# Minibinder design against Marinomonas adenylyl-sulfate kinase

The target is adenylyl-sulfate kinase from Marinomonas.

Target sequence: MEQNIGSILWFTGLSGSGKTTLATALAAKLKANGQRAYLLDGDVLRTGLCSDLKFSDKDRRENIRRAGEVAKLLMNEGYIVLCTFISPFNSDRQIVREACPAGRFHEIYVSTPLSICEERDPKGLYAKARGGLIPLFTGIDSPYEKPVEPELEINTNDYTIDEAVNYLLDYVLRVKL

Starting binder sequence: MKYENMSVEEFFKWVMSLSDDEVQELLQDLIEKGKYREYVVKLSKNEKYDDAIDRLMTVIVEKGKDPELKEDMKENRFI

Modelled complex:
Amino acid sequence: MEQNIGSILWFTGLSGSGKTTLATALAAKLKANGQRAYLLDGDVLRTGLCSDLKFSDKDRRENIRRAGEVAKLLMNEGYIVLCTFISPFNSDRQIVREACPAGRFHEIYVSTPLSICEERDPKGLYAKARGGLIPLFTGIDSPYEKPVEPELEINTNDYTIDEAVNYLLDYVLRVKL
Amino acid sequence: MKYENMSVEEFFKWVMSLSDDEVQELLQDLIEKGKYREYVVKLSKNEKYDDAIDRLMTVIVEKGKDPELKEDMKENRFI
């Protein structure tokens, strides 16, 4: 039987690395190809399901746990679920991975280096963090733990958006969605 | 300043004893003296102090007058 049983594409990386741009473009192409794709954006969760959460690492972990549970529900309905979270801790991403059947969780490490993300600084957040206005900023005061064995790694300094999306599409085709 | 002579544990206990208005006053002083980031980072070294981090950062977000900063802080933690 060759059915779309659903999968999670979990994008992790620094603020400003390109996660949301890549995931948005990939989702559009998957939908254009007739696939059931769902972009699970952290902004949506923050204003609803996760609006009670505060700023400590404990609540940062809980945000990821809840996001993972939502992603699993959508995956089990047959969606390709694209998740775009910094998700800086390996243990938190591992919990989501271990809750998925083998082969249905795909960690996509957007490995754009801190120096490039900070140079881009598209929303001025790095400048505010360096100025002391945003403590515990990931990559500055708070660690980002690089994935150990991600299914895919993309440095957005090395590719145009179109090139990176095509690289992602090739991966998605190879693993049969 | 009172907090400058405190251990991290003393600072944690003190923050947890304060009212929201007192936390706002503390935050204003910490920001004016360039110590806000430093003290939050000190608290972050041990998860037992997380409630104080939550209290300080929540008061800025909920009681602050800068909605752009409020959104910026939430974005880094949750996106």

None of these binders has been made or assayed, so every structure and every effect on binding is a prediction.

## The binder's C-terminal segment

The first variant changes binder isoleucine 79 to histidine, and predicted affinity decreases sharply. Ile79 is the last residue of the chain. It rests against the target's Gly42 and Asp43, and its backbone forms a hydrogen bond with that of target Ile86. With histidine, the binder has no reliable modelled placement, so there are no new contacts to compare. A polar imidazole ring may be a poor substitute for a hydrocarbon side chain here. The starting design remains the parent sequence, against which the next variant is compared.

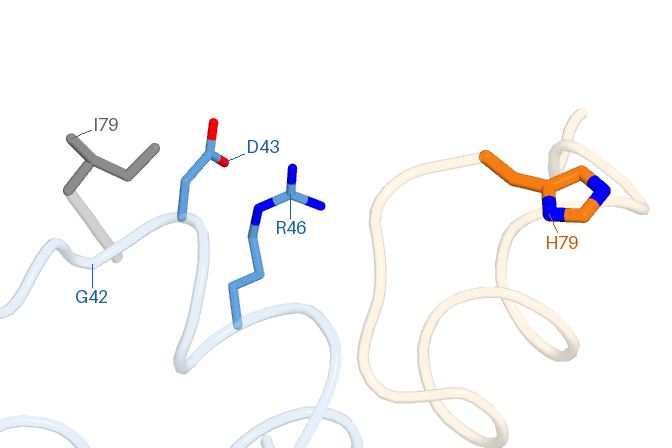
Isoleucine 79 to histidine, overlaid on the earlier design's pose, with the old side chain in gray, the new one in orange and target Gly42, Asp43 and Arg46 in blue. Each close-up shows one of several predicted models, with close polar atoms joined by dashes; the text follows the consensus of the predictions, so the two can differ.

Mutating aspartate 72 to asparagine, in the binder's fifth helix, gives a variant that ranks far lower than the parent sequence. Asp72 lies against target Leu125 and forms a salt bridge with target Lys128. Asparagine is almost the same shape but has no charge, and the variant cannot be placed on the target with confidence. The likely cause is the loss of the charge pairing, and the aspartate stays.

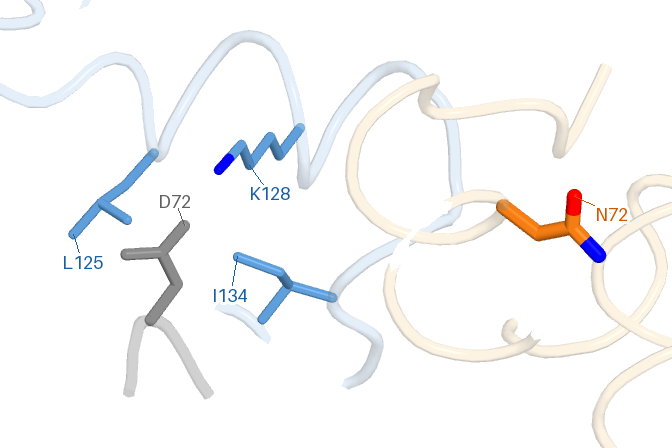
Aspartate 72 to asparagine, superimposed on the earlier pose beside target Leu125, Lys128 and Ile134.

## Binder helices 3 and 4

One variant combines valine 41 to histidine, aspartate 50 to tyrosine and valine 61 to leucine, and it scores far below the parent sequence. In helix 3, Val41 touches target Asp141, whereas histidine finds no lasting partner. In helix 4, Tyr50 still meets target Ser56 and Leu61 still meets target Phe55, as their predecessors do. Elsewhere, binder Asp54 loses its hydrogen bonds to target Ser56, and binder Glu75 loses contact with target Leu125. The larger side chains may disturb how the helices sit, but no one mutation can be blamed, and none is kept.

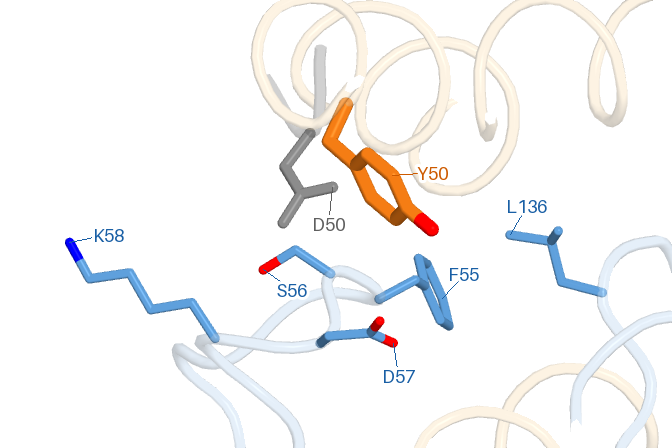
Aspartate 50 to tyrosine, shown with target Phe55, Ser56, Asp57 and Lys58.

With binder arginine 37 changed to leucine, predicted affinity decreases steeply. From helix 3, Arg37 forms a salt bridge with target Asp141 and a hydrogen bond to the backbone of target Arg130, despite that residue's like charge. It also lies along target Gly132 and Pro135. Leucine could offer nonpolar contact but neither polar interaction, which may be why the variant has no dependable binding pose. Arginine is retained.

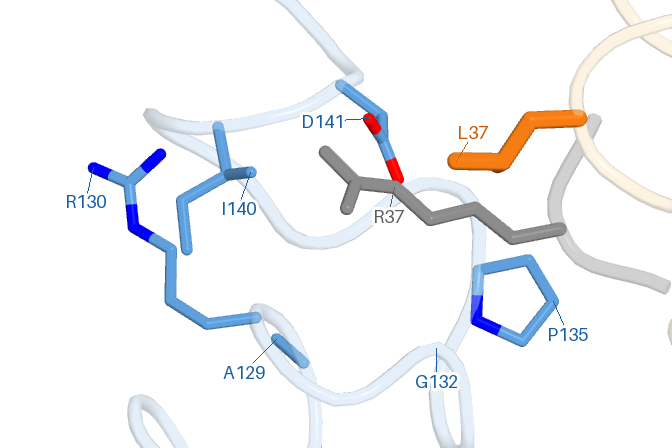
Arginine 37 to leucine, placed on the earlier design's pose among target Arg130, Gly132, Pro135 and Asp141.

Changing isoleucine 60 to glutamine in binder helix 4 yields a variant that ranks higher than the parent sequence. The isoleucine has no consistent contact with the target, while glutamine makes a hydrogen bond to the backbone of target Leu133. Loops often leave backbone groups free to pair, and a long, flexible amide side chain is well suited to reaching them. That added bond plausibly explains the gain, and Gln60 becomes part of the parent sequence.

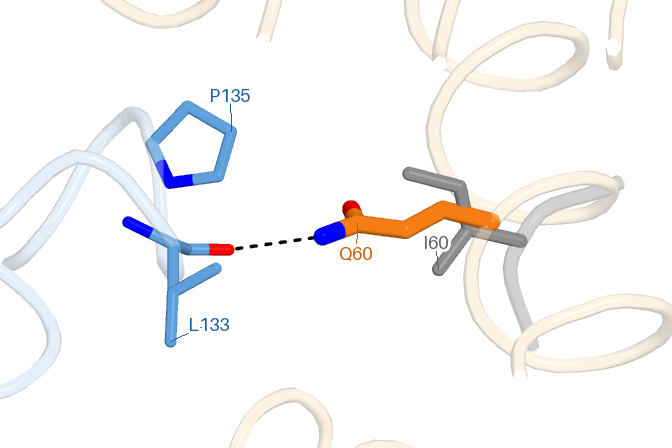
Isoleucine 60 to glutamine, next to target Leu133 and Pro135.

## Binder helix 5 and its surroundings

Aspartate 72 to glutamate leaves the binder's predicted affinity essentially unchanged. Glutamate keeps the salt bridge to target Lys128 and the contact with target Leu125, and its longer side chain also lies against the lysine. Binder Ile79 picks up a contact with target Arg46. Set beside the asparagine result, this suggests that negative charge matters more at position 72 than exact length. The parent sequence keeps Asp72.

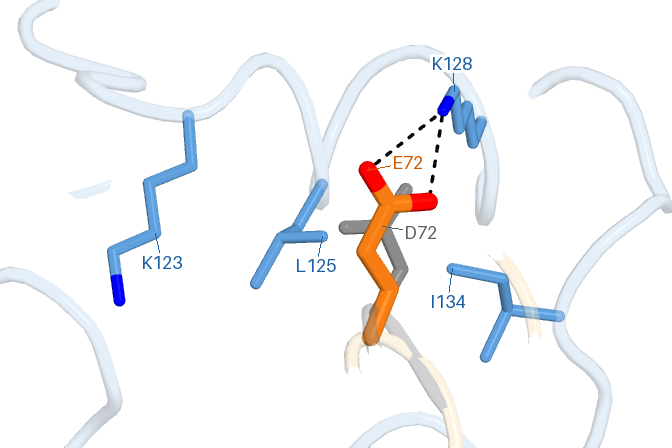
Aspartate 72 to glutamate, with target Lys123, Leu125, Lys128 and Ile134.

Predicted affinity increases when binder lysine 74 is mutated to tyrosine. Both side chains sit against target Arg46 and Phe55, so the partners stay the same while the chemistry changes. Lysine brings a positive charge toward an arginine, whereas a neutral aromatic ring can lie favorably against both a guanidinium group and another ring. That better match is a reasonable explanation. Binder Leu69 and Asn76 also gain contact with target Ile134, although binder Met73 loses touch with target Phe55. Tyr74 is carried forward.

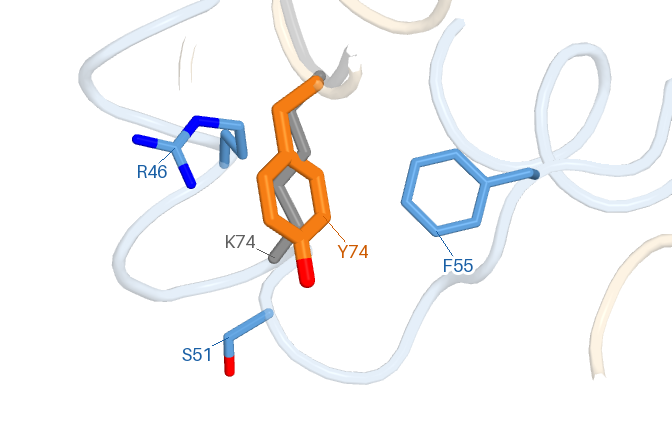
Lysine 74 to tyrosine, alongside target Arg46, Ser51 and Phe55.

A variant with valine 41 to isoleucine, methionine 73 to isoleucine and arginine 77 to phenylalanine scores above the parent sequence. In helix 3, Ile41 keeps the valine's contact with target Asp141. Ile73 touches target Ile134, as methionine does, and also reaches target Phe55. Arg77 has a salt bridge to target Asp57 and hydrogen bonds to the backbone of target Phe55 and Leu136, but its charge sits close to target Arg60. Phe77 gives up the polar interactions and still nestles against target Phe55, Arg60 and Leu136.

Other contacts shift in both directions: binder Ser44 and Leu69 gain contact with target Leu136 and Leu133, respectively, while binder Asp54 loses a hydrogen bond to target Ser56. More nonpolar packing around target Phe55 and less charge repulsion could account for the result, though the mutations are not tried separately. All three enter the parent sequence.

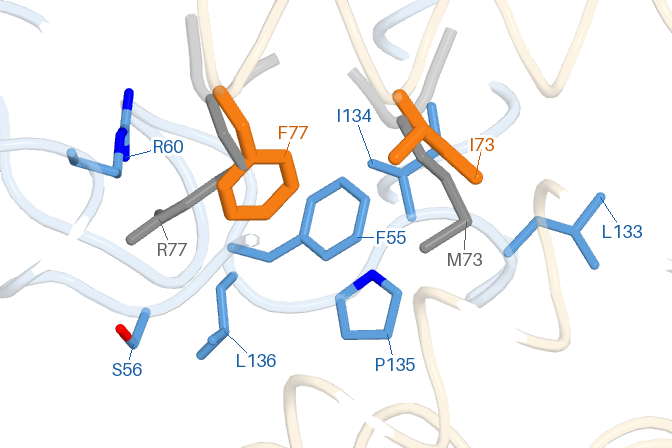
Arginine 77 to phenylalanine and methionine 73 to isoleucine, with target Phe55, Arg60, Ile134 and Leu136.

At the binder's C-terminus, isoleucine 79 to tryptophan ranks about level with the parent sequence. Tryptophan preserves the contacts with target Gly42 and Asp43 and the backbone hydrogen bond to target Ile86, and it extends to target Phe85. There is evidently room for a large ring, but the extra contact brings no clear predicted benefit, so the mutation is not adopted.

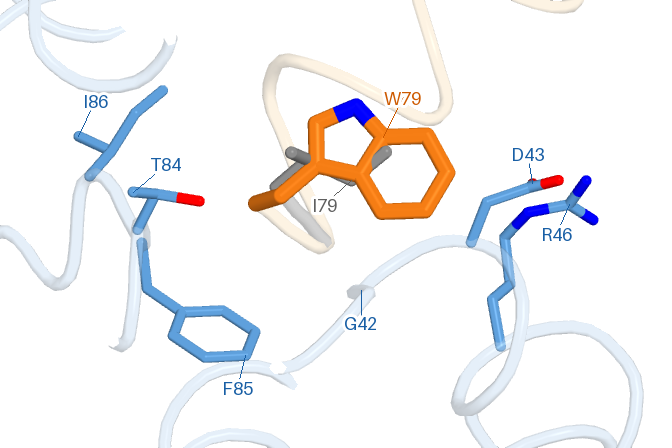
Isoleucine 79 to tryptophan, near target Gly42, Asp43, Phe85 and Ile86.

Isoleucine 79 to phenylalanine also scores about the same as the parent sequence. The ring meets target Gly42 and Asp43, and the backbone bond to target Ile86 persists. Since both larger aromatics are tolerated, histidine's polarity seems a likelier problem than its size, although histidine is tried only in the starting design. Ile79 stays.

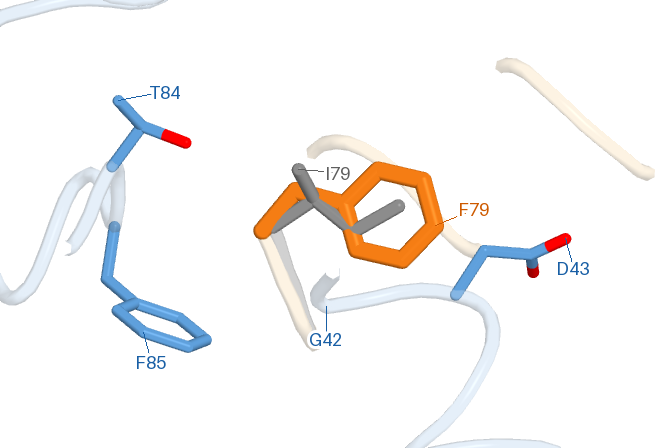
Isoleucine 79 to phenylalanine, with target Gly42, Asp43, Thr84 and Phe85.

Replacing binder glutamate 71 with asparagine has little effect on predicted affinity. In the starting design this helix 5 residue pairs with target Arg46, but in the current parent sequence it only sits near the like charge of target Asp43. Asparagine removes that pairing of negative charges and makes no stable target contact, while binder Phe78 gains one with target Asn63. Any repulsion is apparently too weak to matter, and Glu71 remains.

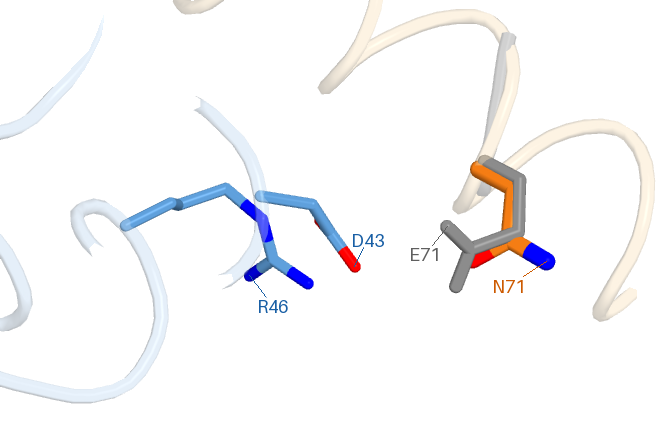
Glutamate 71 to asparagine, beside target Asp43 and Arg46.

Binder phenylalanine 77 to tryptophan ranks neither clearly higher nor lower. Tryptophan touches the same target residues, Phe55, Arg60 and Leu136, and its backbone adds a hydrogen bond to Arg60. Nearby, binder Asp54 shifts its packing from target Lys54 to Phe55 and Ser56, binder Asp50 approaches the like charge of target Asp57, and binder Ser44 loses target Leu136. These gains and losses may cancel. The parent sequence keeps Phe77.

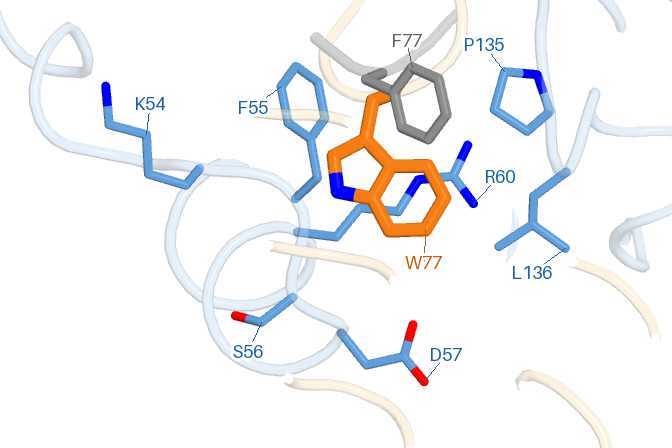
Phenylalanine 77 to tryptophan, among target Phe55, Asp57, Arg60 and Leu136.

## Binder helix 3 and the C-terminal segment

Predicted affinity decreases with binder arginine 37 changed to tryptophan. In the parent sequence, arginine contacts target Gly132 and forms its salt bridge with target Asp141. Tryptophan only grazes those residues and target Pro135, and a contact gained between binder Phe78 and target Asn63 does not appear to compensate. Both uncharged replacements fare worse than arginine, which points to the salt bridge as the important feature. Arg37 is kept.

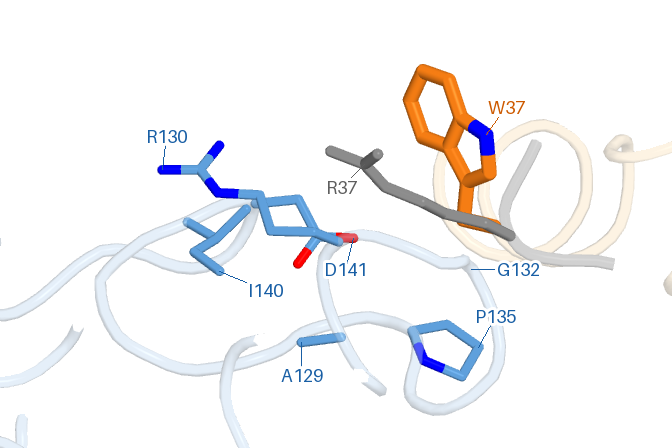
Arginine 37 to tryptophan, with target Arg130, Gly132, Pro135 and Asp141.

Together, leucine 69 to histidine, glutamate 75 to arginine and asparagine 76 to arginine put the binder's score far below that of the parent sequence. His69 trades nonpolar contacts with target Leu133 and Ile134 for a hydrogen bond to target Lys128. Glu75 has a hydrogen bond to target Ser15 and a salt bridge to target Lys123, whereas Arg75 pairs with target Asp43 and brings positive charge near that lysine. Arg76 touches target Leu125 and Phe137 but lacks the asparagine's hydrogen bonds to target Arg60 and Thr138. Binder Glu68 also loses its salt bridge with target Lys128.

Adding positive charge to a helix that faces lysines and arginines is a plausible cause, as is the lost packing and hydrogen bonding. The individual effects cannot be separated, and all three mutations are dropped.

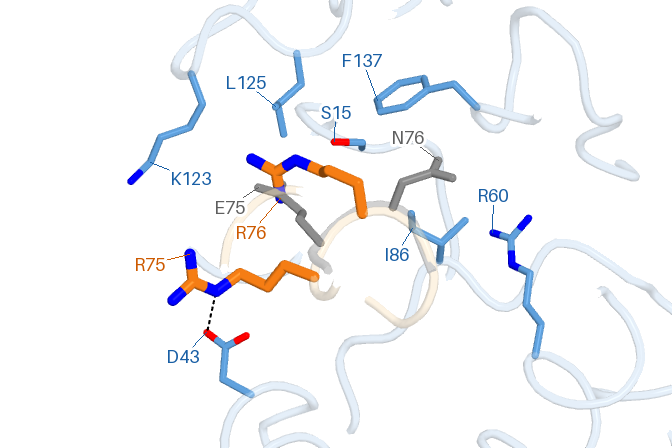
Asparagine 76 to arginine and glutamate 75 to arginine, with target Ser15, Asp43, Arg60, Lys123 and Phe137.

For binder isoleucine 79 to valine, predicted affinity holds roughly steady. The shorter side chain keeps target Gly42 but no longer reaches Asp43, and binder Glu75 loses its hydrogen bond to target Ser15. The backbone bond to target Ile86 survives, as it does with tryptophan and phenylalanine, so it may matter more than side-chain size. The parent sequence is unchanged.

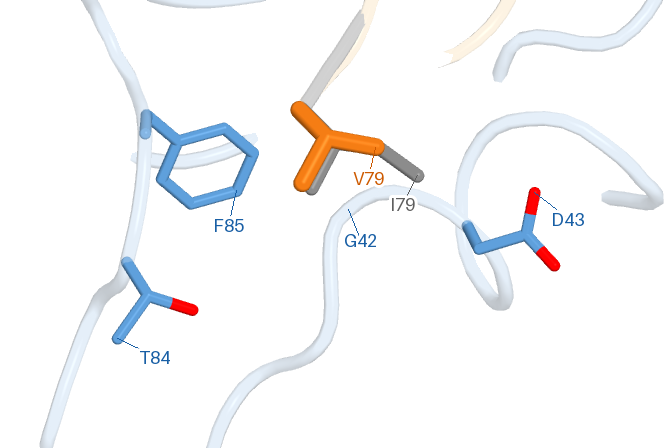
Isoleucine 79 to valine, near target Gly42, Asp43, Thr84 and Phe85.

Serine 44 to leucine, in binder helix 3, ranks lower than the parent sequence. Either residue touches target Leu136, but with leucine present, binder Ile53 loses its own contact there. Binder Arg37 no longer lies against target Asp141, and binder Glu75 loses its bond to target Ser15, although binder Met57 and Phe78 gain contact with target Pro135 and Asn63, respectively. The bulkier side chain may crowd an already filled spot. Ser44 stays.

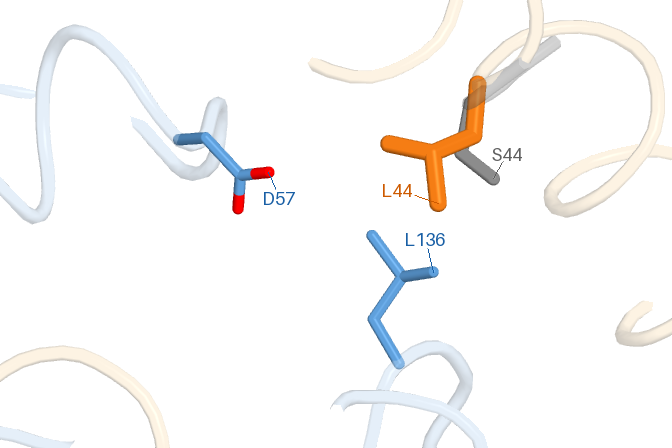
Serine 44 to leucine, beside target Asp57 and Leu136.

## The whole interface

The best design carries valine 41 to isoleucine, isoleucine 60 to glutamine, methionine 73 to isoleucine, lysine 74 to tyrosine and arginine 77 to phenylalanine. It ranks far higher than the starting design, and its interface is predicted with confidence.

Final binder sequence: MKYENMSVEEFFKWVMSLSDDEVQELLQDLIEKGKYREYVIKLSKNEKYDDAIDRLMTVQVEKGKDPELKEDIYENFFI

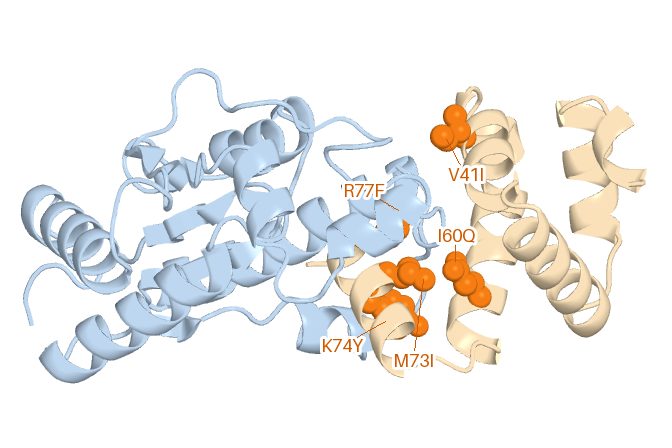
The final complex, with the target in pale blue, the binder in pale orange and the side chains that differ from the start as orange spheres.

The predictions favor a binder that covers target Phe55 and the loop from Leu133 to Phe137 with nonpolar and aromatic side chains. Binder Leu69, Ile73, Tyr74, Phe77 and Phe78 supply much of that surface, supported by Val40, Ile53, Met57 and Val61. Tyrosine is preferred to lysine at position 74, next to target Arg46, and position 77 accepts phenylalanine or tryptophan.

Around this core, the predictions favor arginine at binder position 37 for target Asp141, an acidic residue at 72 for target Lys128, and glutamine at 60 for the backbone of target Leu133. Binder Asp54, Glu75 and Asn76 provide further polar contacts, though none is mutated alone. Position 79 takes hydrophobic residues from valine to tryptophan, and position 71 can lose its charge.

The changes to avoid, on these predictions, are removing the charge at binder position 37 or 72, placing histidine at 79, and enlarging Ser44 to leucine. Extra positive charge on helix 5 also looks unfavorable, although that evidence comes from combined mutations.